# Fitting a nanobody to a charged sheet on a sensor histidine kinase

The site on this target, an integral membrane sensor signal transduction histidine kinase from Enterobacteriaceae, posed a problem of mixed chemistry. Its β-strands and neighboring loops placed arginines and glutamates among nonpolar and aromatic side chains, so a binder had to cover greasy surface without stranding a charge. All structures and outcomes here were computed, and none was tested by experiment.

Target sequence: MLEELSLHEALHHLVNEFAFAERGIRCHFDYRLPTPPESETLVFTLYRLLQELLNNVCKHANASEVTILLCQRHARLYLEVHDNGSGISPQQQPGFGIQGMRERVSALGGELTLESLPGTRVIVNLPTNLQQTPL

Starting nanobody (VHH): DVQLQESGGGLVQAGGSLRLSCAASGSIDDFFAMGWWRQAPGKEREFVARISVEDRIELADSVKGRFTISIDSAENTLALQMNRLKPEDTAVYYCFAIALRKYWGQGTQVTVSS

This is the structural model for those sequences.
């Protein structure tokens, strides 16, 4: 069994566990990695990030749609989760999971971008390999 | 760091057209997304348009059918074609890009007179 299919199947199974249709949420998962990352840490991190982001959609978004994109641009992976819900509170108290995700992403050489309106959009980028480029 | 510079703003009568451009210092092929937000005096910034990987396009409902977003890879610029402009389109228009982080341009004024 190819590793690309294994990661894609694992993420697809994760999405299905949320039972979005029973919650009245249409879910679109767009997996566009030509090959899966070779790092097991990166694979596990993607899985956990997606799990936490989808938990936030279910708990906070009051959404009817969620879109998931996983793709690669050059040497970086991008994971985007975008819902059509109410967006981030103007009180600027992000969910506690966002702070933790940002710290974990940063520790791996990545960045988390958070946008409100329309809905909530979280974009995480990570290096395709967790090796830092020396200077 | 990515630097963004808008151009093409100005004064136009209602019903007219303008084309905004946003020049980027880095290759646009490296970006995850680019787009436009606008801010009218005394109001919060408002999403206008976004183009992302594989030419996925999002437009605010208020501009659908009137505005078109595109990338010119040869010129390394983002464009916003604005047609059938209305006075309520008056705002400072900001280009943004998403790569390693989010970057903003300085803004360009669009004024639509009746």
């Amino acid at each position: 069994m190819l590793e690309e299919l294994s990661l894609h199947e694992a993420l697809h199974h994760l999405v299905n566990e949320f039972a979005f249709a029973e919650r009245g949420i249409r879910c679109h998962f767009d997996y566009r990695l030509p090959t899966p990352p070779e790092s097991e840490t990166l694979v596990f991190t993607l899985y956990r990030l997606l799990q936490e982001l989808l938990n936030n959609v279910c708990k906070h978004a009051n959404a009817s749609e969620v879109t998931i994109l996983l793709c690669q641009r050059h040497a970086r992976l991008y994971l985007e989760v975008h819902d059509n819900g109410s967006g981030i509170s103007p009180q600027q108290q992000p969910g506690f999971g966002i702070q933790g995700m940002r710290e974990r992403v940063s520790a791996l050489g990545g960045e988390l971008t958070l946008e409100s309106l329309p809905g909530t959009r979280v974009i995480v980028n990570l290096p395709t390999n967790l090796q830092q480029t020396p200077l | 760091d990515v630097q963004l510079q808008e151009s093409g703003g100005g004064l136009v009568q209602a019903g007219g057209s303008l084309r905004l451009s946003c020049a980027a210092s880095g290759s646009i092929d490296d970006f995850f997304a680019m787009g436009w937000w606008r801010q009218a005096p005394g109001k919060e910034r408002e999403f206008v348009a976004r183009i992302s990987v594989e030419d996925r396009i999002e437009l605010a409902d208020s501009v659908k059918g009137r505005f078109t977003i595109s990338i010119d890879s040869a010129e390394n610029t983002l464009a916003l074609q604005m047609n059938r402009l209305k006075p309520e389109d008056t705002a400072v228009y900001y280009c943004f890009a998403i790569a390693l982080r989010k970057y903003w341009g300085q803004g360009t004024q669009v004024t639509v007179s009746s």

Residues are numbered sequentially along each chain, not by an antibody scheme. Every substitution was in the binder, and each trial was compared with the parent sequence, meaning the best design up to that point.

## The edges of the interface

Trial 1 combined R56N/L100I. In CDR2, R56 sat near the like charge of target R32, while in CDR3, L100 packed against target R76 and made a backbone hydrogen bond to N125. The variant showed no change in predicted affinity, and the parent sequence stayed. I100 kept the leucine's contacts, and N56 had no lasting partner. Binder W37 gained packing on target L117, but binder R50 lost its salt bridge to target E115, so small effects may have cancelled.

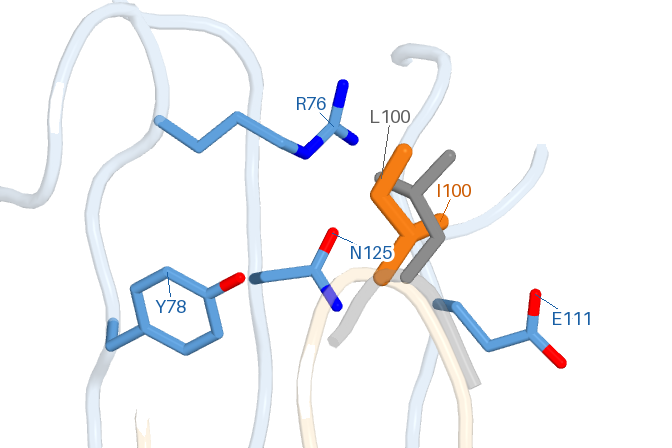
L100I beside target R76, Y78, E111 and N125, with the old side chain gray, the new one orange and target residues blue. Throughout, dashed lines are the polar contacts of just the one model drawn; a bond that most other predictions lack is treated as absent in the text.

Trial 2 evaluated F31Y in CDR1, where the phenylalanine's backbone hydrogen-bonded to target R73. The result was modelled as about as tight a binder as the parent sequence and was not kept. Y31 made the same bond, which probably depended little on the ring.

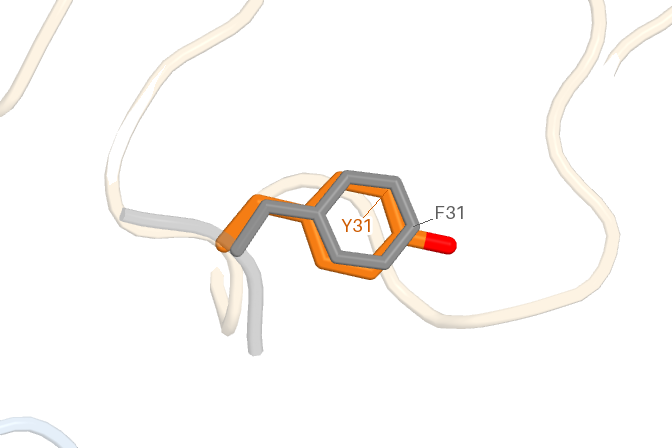
F31Y, with no target residue close enough to be drawn.

## CDR loops across the sheet

Trial 3 introduced E54Q in CDR2, where the glutamate packed against target R32 and formed a salt bridge with it. Versus the parent sequence, it was predicted to bind far worse and was dropped. No reliable pose emerged. Glutamine has nearly the same shape without the charge, which suggested that a side chain of this size depended on the ion pair.

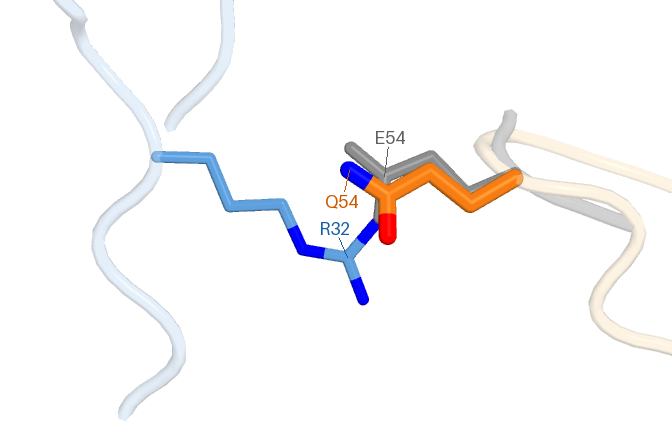
E54Q near target R32, with the variant laid onto the earlier design's pose.

Trial 4 made F32E in CDR1, replacing a ring that rested on target L69, C71, Y78, E80 and I123. This was a far weaker binder in the prediction and was discarded. It could not be placed with confidence. A carboxylate would have left the nonpolar patch uncovered and probably repelled target E80.

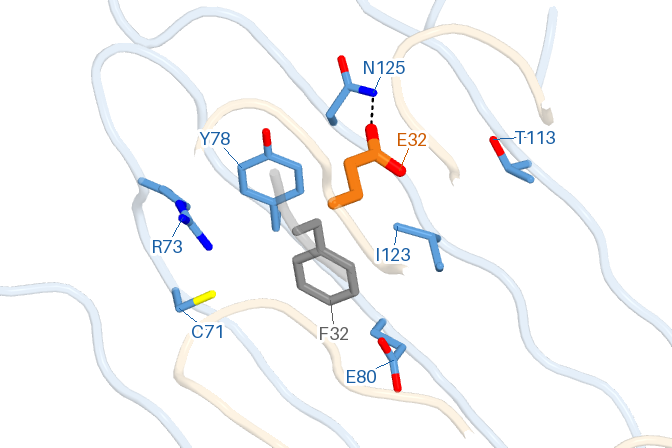
F32E among target C71, R73, Y78, E80, T113, I123 and N125.

Trial 5 shortened a CDR3 residue that lay against target I123, with I98V. The substitution was expected to leave affinity intact, and the parent sequence stood. Valine still reached I123, so the missing carbon apparently mattered little.

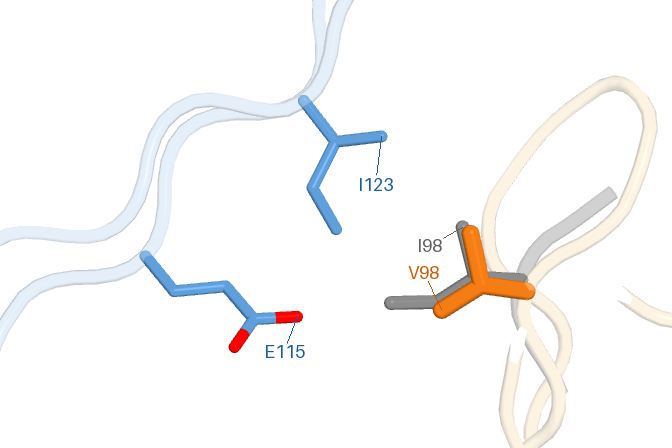
I98V beside target E115 and I123.

Trial 6 tested R50K in CDR2. The arginine formed a salt bridge with target E115 and packed against target R121 despite their like charges. After R50K, the binder was predicted to hold on far more loosely, and the substitution was rejected. The complex had no dependable pose. Positive charge alone seemed insufficient, perhaps because arginine's flat guanidinium can lie against another arginine while bonding to a carboxylate, which lysine does poorly.

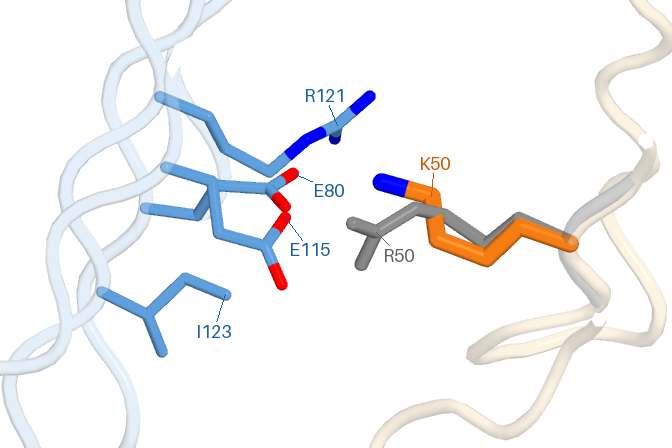
R50K near target E80, E115, R121 and I123, with the variant laid onto the earlier design's pose.

Trial 7 placed R101P in CDR3, where the arginine leaned on target E111. The variant showed a large loss of computed affinity and was set aside. Proline hardly reached E111. Losing a long cation beside that acid could explain the result, as could proline's constraint on the loop backbone.

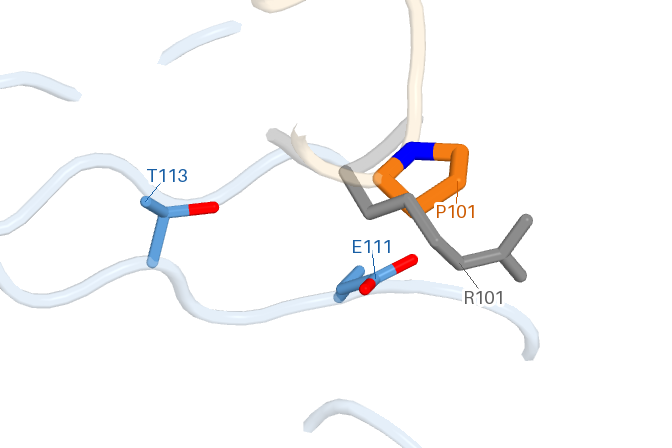
R101P beside target E111 and T113.

Trial 8 evaluated R50G, removing the side chain that met target E115 and R121. The resulting binder was predicted to be far looser than the parent sequence, which remained in place. Glycine made no persistent contact with the target. Together with the lysine result, this pointed to a need for arginine's reach and shape.

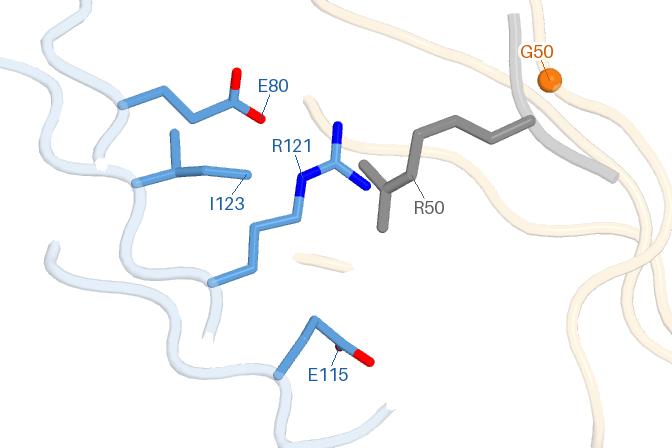
R50G near target E80, E115, R121 and I123.

## The nonpolar patch and its rim

Trial 9 made F32Y, adding a hydroxyl to the ring that covered target L69, C71, Y78, E80 and I123. It was predicted to bind better and became the parent sequence. Tyrosine kept that packing, except on C71, and hydrogen-bonded to E80. It probably suited the site by covering the patch while offering the acid a donor, which neither phenylalanine nor glutamate could do.

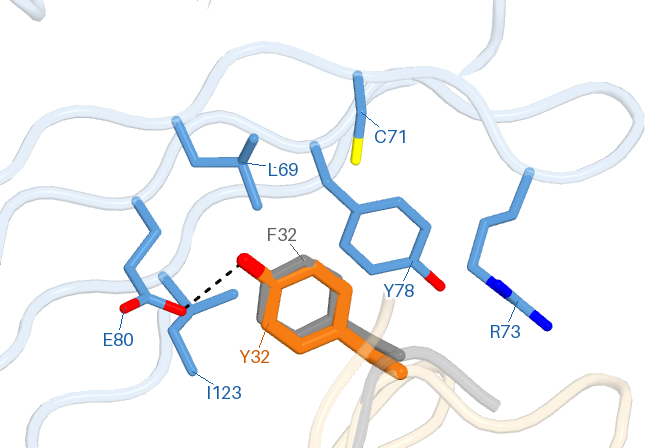
F32Y among target L69, C71, R73, Y78, E80 and I123.

Trial 10 introduced E54Y in place of the glutamate paired with target R32. This variant was a stronger binder in the model and was carried forward. Y54 gave up the salt bridge but still packed on R32 and extended onto target L69 and C71. The added surface plausibly more than repaid the lost charge, whereas glutamine had offered no such compensation.

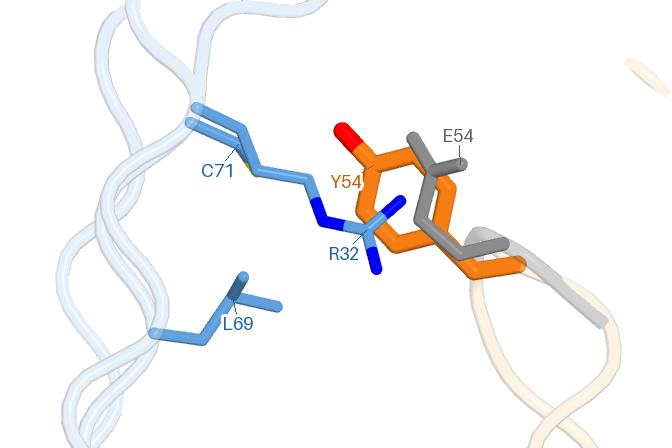
E54Y beside target R32, L69 and C71.

Trial 11 combined I98L/K102Q in CDR3. I98 touched target I123, while K102 packed on target T113 and E115 and formed a salt bridge with the latter. The pair was expected to raise affinity, and both substitutions entered the parent sequence. L98 reached T113 as well as I123, Q102 kept only the T113 contact, and binder A99 lost its backbone hydrogen bond to target Y78. Broader packing may have outweighed the lost polar bonds, but neither substitution was tested alone.

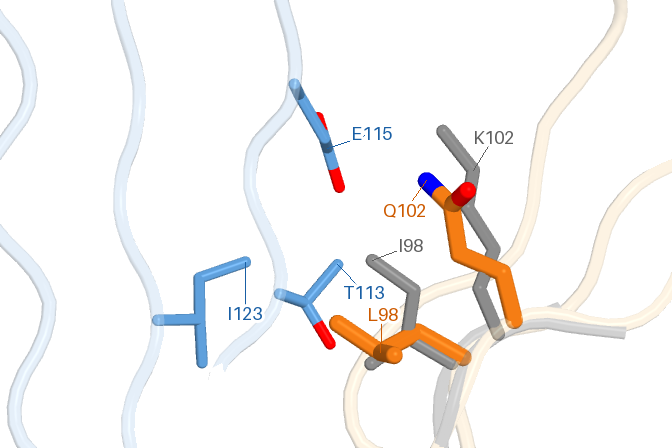
I98L/K102Q beside target T113, E115 and I123.

## The CDR3 backbone and the CDR2 flank

Trial 12 tested L100Q, where leucine packed on target R76 and its backbone bonded to N125. Afterward the binder was predicted to hold the target more loosely, so leucine stayed. Q100 kept both contacts, and the binder even regained Y32 packing on target L69 and the A99 bond to target Y78. The contacts did not explain the loss, though a nonpolar side chain may suit the aliphatic stem of R76 better.

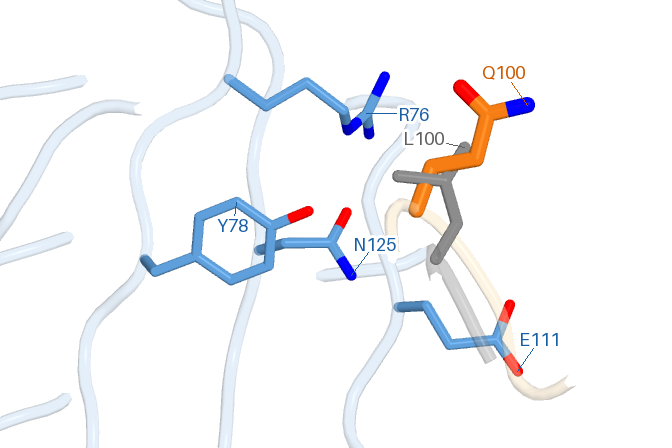
L100Q beside target R76, Y78, E111 and N125.

Trial 13 made E58Q in CDR2, neutralizing the salt-bridge partner of target R121. Compared with the parent sequence, it showed a loss of predicted affinity and was not adopted. Q58 still hydrogen-bonded to R121. A neutral amide was probably a poorer partner, especially with the positive charge of binder R50 close to that same arginine.

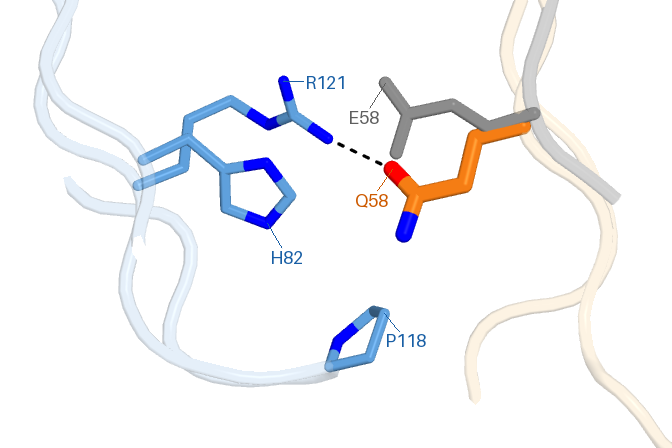
E58Q near target H82, P118 and R121.

Trial 14 evaluated R50G/L100G, removing the side chains that met target E115 and R121 at one position and target R76 at the other. The result was modelled as a far looser binder and was dropped. G50 had no stable contact, and G100 made backbone bonds to target Y78 and N125 but no longer packed on R76. Elsewhere, binder F31 lost its bond to target R73, framework F47 left target P118, and binder Y32 shifted its packing from target E80 to L69 and C71. R50G alone had already caused a large predicted loss, so the effect of L100G could not be read.

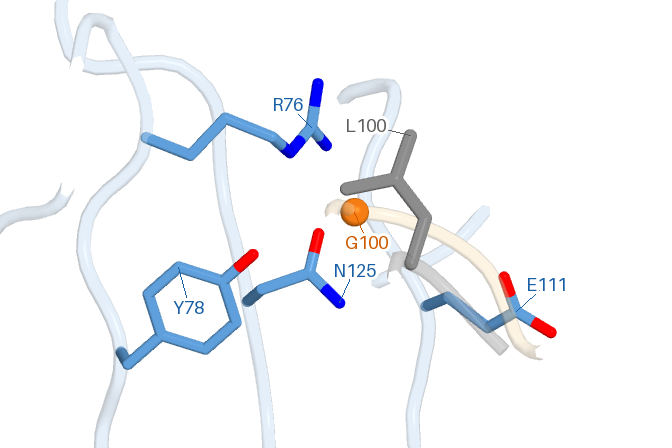
L100G beside target R76, Y78, E111 and N125.

Trial 15 paired V53I/L100H. In CDR2, V53 rested on target R73, while L100 contacted target R76 and N125. Versus the parent sequence, the pair was computed to bind worse, and neither was kept. Both new residues retained those contacts, and binder A99 regained its bond to target Y78. The contacts offered no explanation. A polar residue at 100 would echo L100Q, but V53I could also have been responsible.

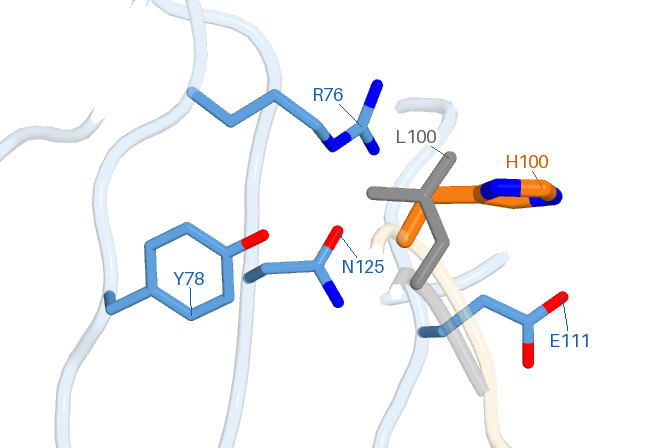
L100H beside target R76, Y78, E111 and N125.

Trial 16 introduced E58Y at the acid paired with target R121. The variant was predicted to be a far weaker binder and was rejected. No trustworthy pose was found. Like glutamine, tyrosine removed the countercharge, and its bulk may have added to the damage.

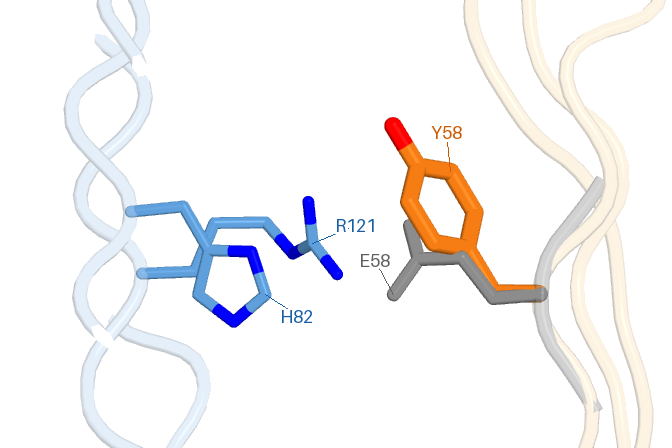
E58Y near target H82 and R121, with the variant laid onto the earlier design's pose.

Trial 17 combined Y54E/A99G. Y54 covered target R32, L69 and C71, while A99 in CDR3 only grazed target Y78. The substitutions were expected to lower affinity, and the parent sequence was retained. E54 restored the salt bridge to R32 but left L69 and C71, and G99 made a backbone bond to Y78. The loss agreed with the earlier preference for tyrosine at 54, although A99G was not isolated.

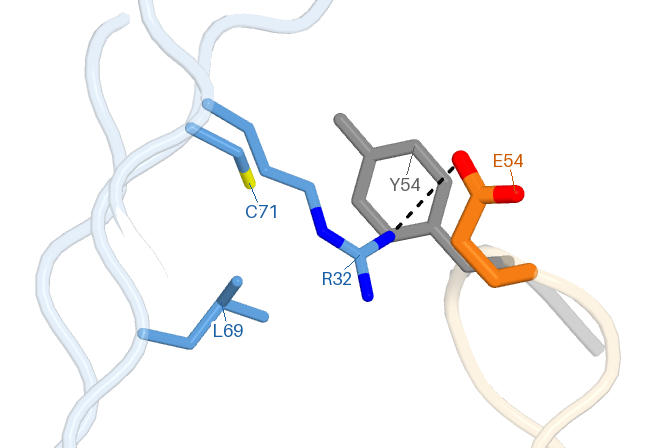
Y54E beside target R32, L69 and C71.

## The interface as a whole

The best design carried F32Y/E54Y/I98L/K102Q. It was predicted to bind far better than the starting nanobody, with a confidently modelled interface.

Final sequence: DVQLQESGGGLVQAGGSLRLSCAASGSIDDFYAMGWWRQAPGKEREFVARISVYDRIELADSVKGRFTISIDSAENTLALQMNRLKPEDTAVYYCFALALRQYWGQGTQVTVSS

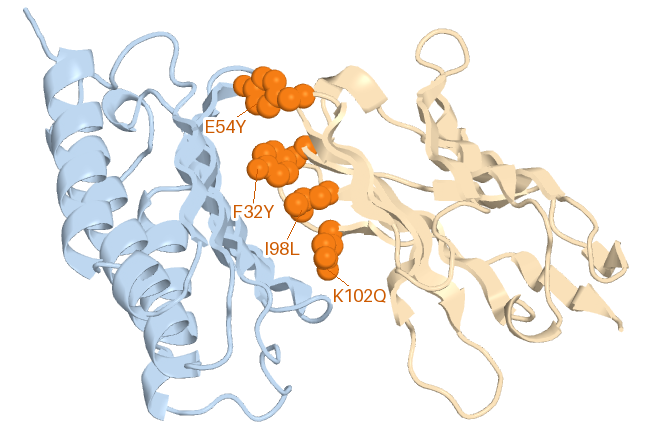
The final complex, with the target pale blue, the binder pale orange and side chains that differ from the start shown as orange spheres.

The predictions favored aromatic cover for the target's nonpolar patch. Tyrosine at binder position 32 packed on target Y78 and I123 while bonding to E80, and tyrosine at 54 spanned target R32, L69 and C71. Around these rings, they favored keeping binder R50 against target E115 and R121, binder E58 opposite R121, and binder R101 at target E111, where the final design formed a salt bridge.

In CDR3, the predictions favored L98 with Q102 over target T113 and I123, supported only as a pair, and a nonpolar residue at 100 against target R76, with its backbone bonded to N125. CDR1 held target R73 through the backbone at 29 and 31, and H74 through binder D30.

The substitutions to avoid, on these predictions, were an acid at 32, glutamine at 54 or 100, lysine or glycine at 50, a neutral residue at 58 and proline at 101. Salt bridges were not equally valuable: those at binder positions 54 and 102 were given up in designs with broader packing, while every substitution tried at 50 or 58 weakened predicted binding.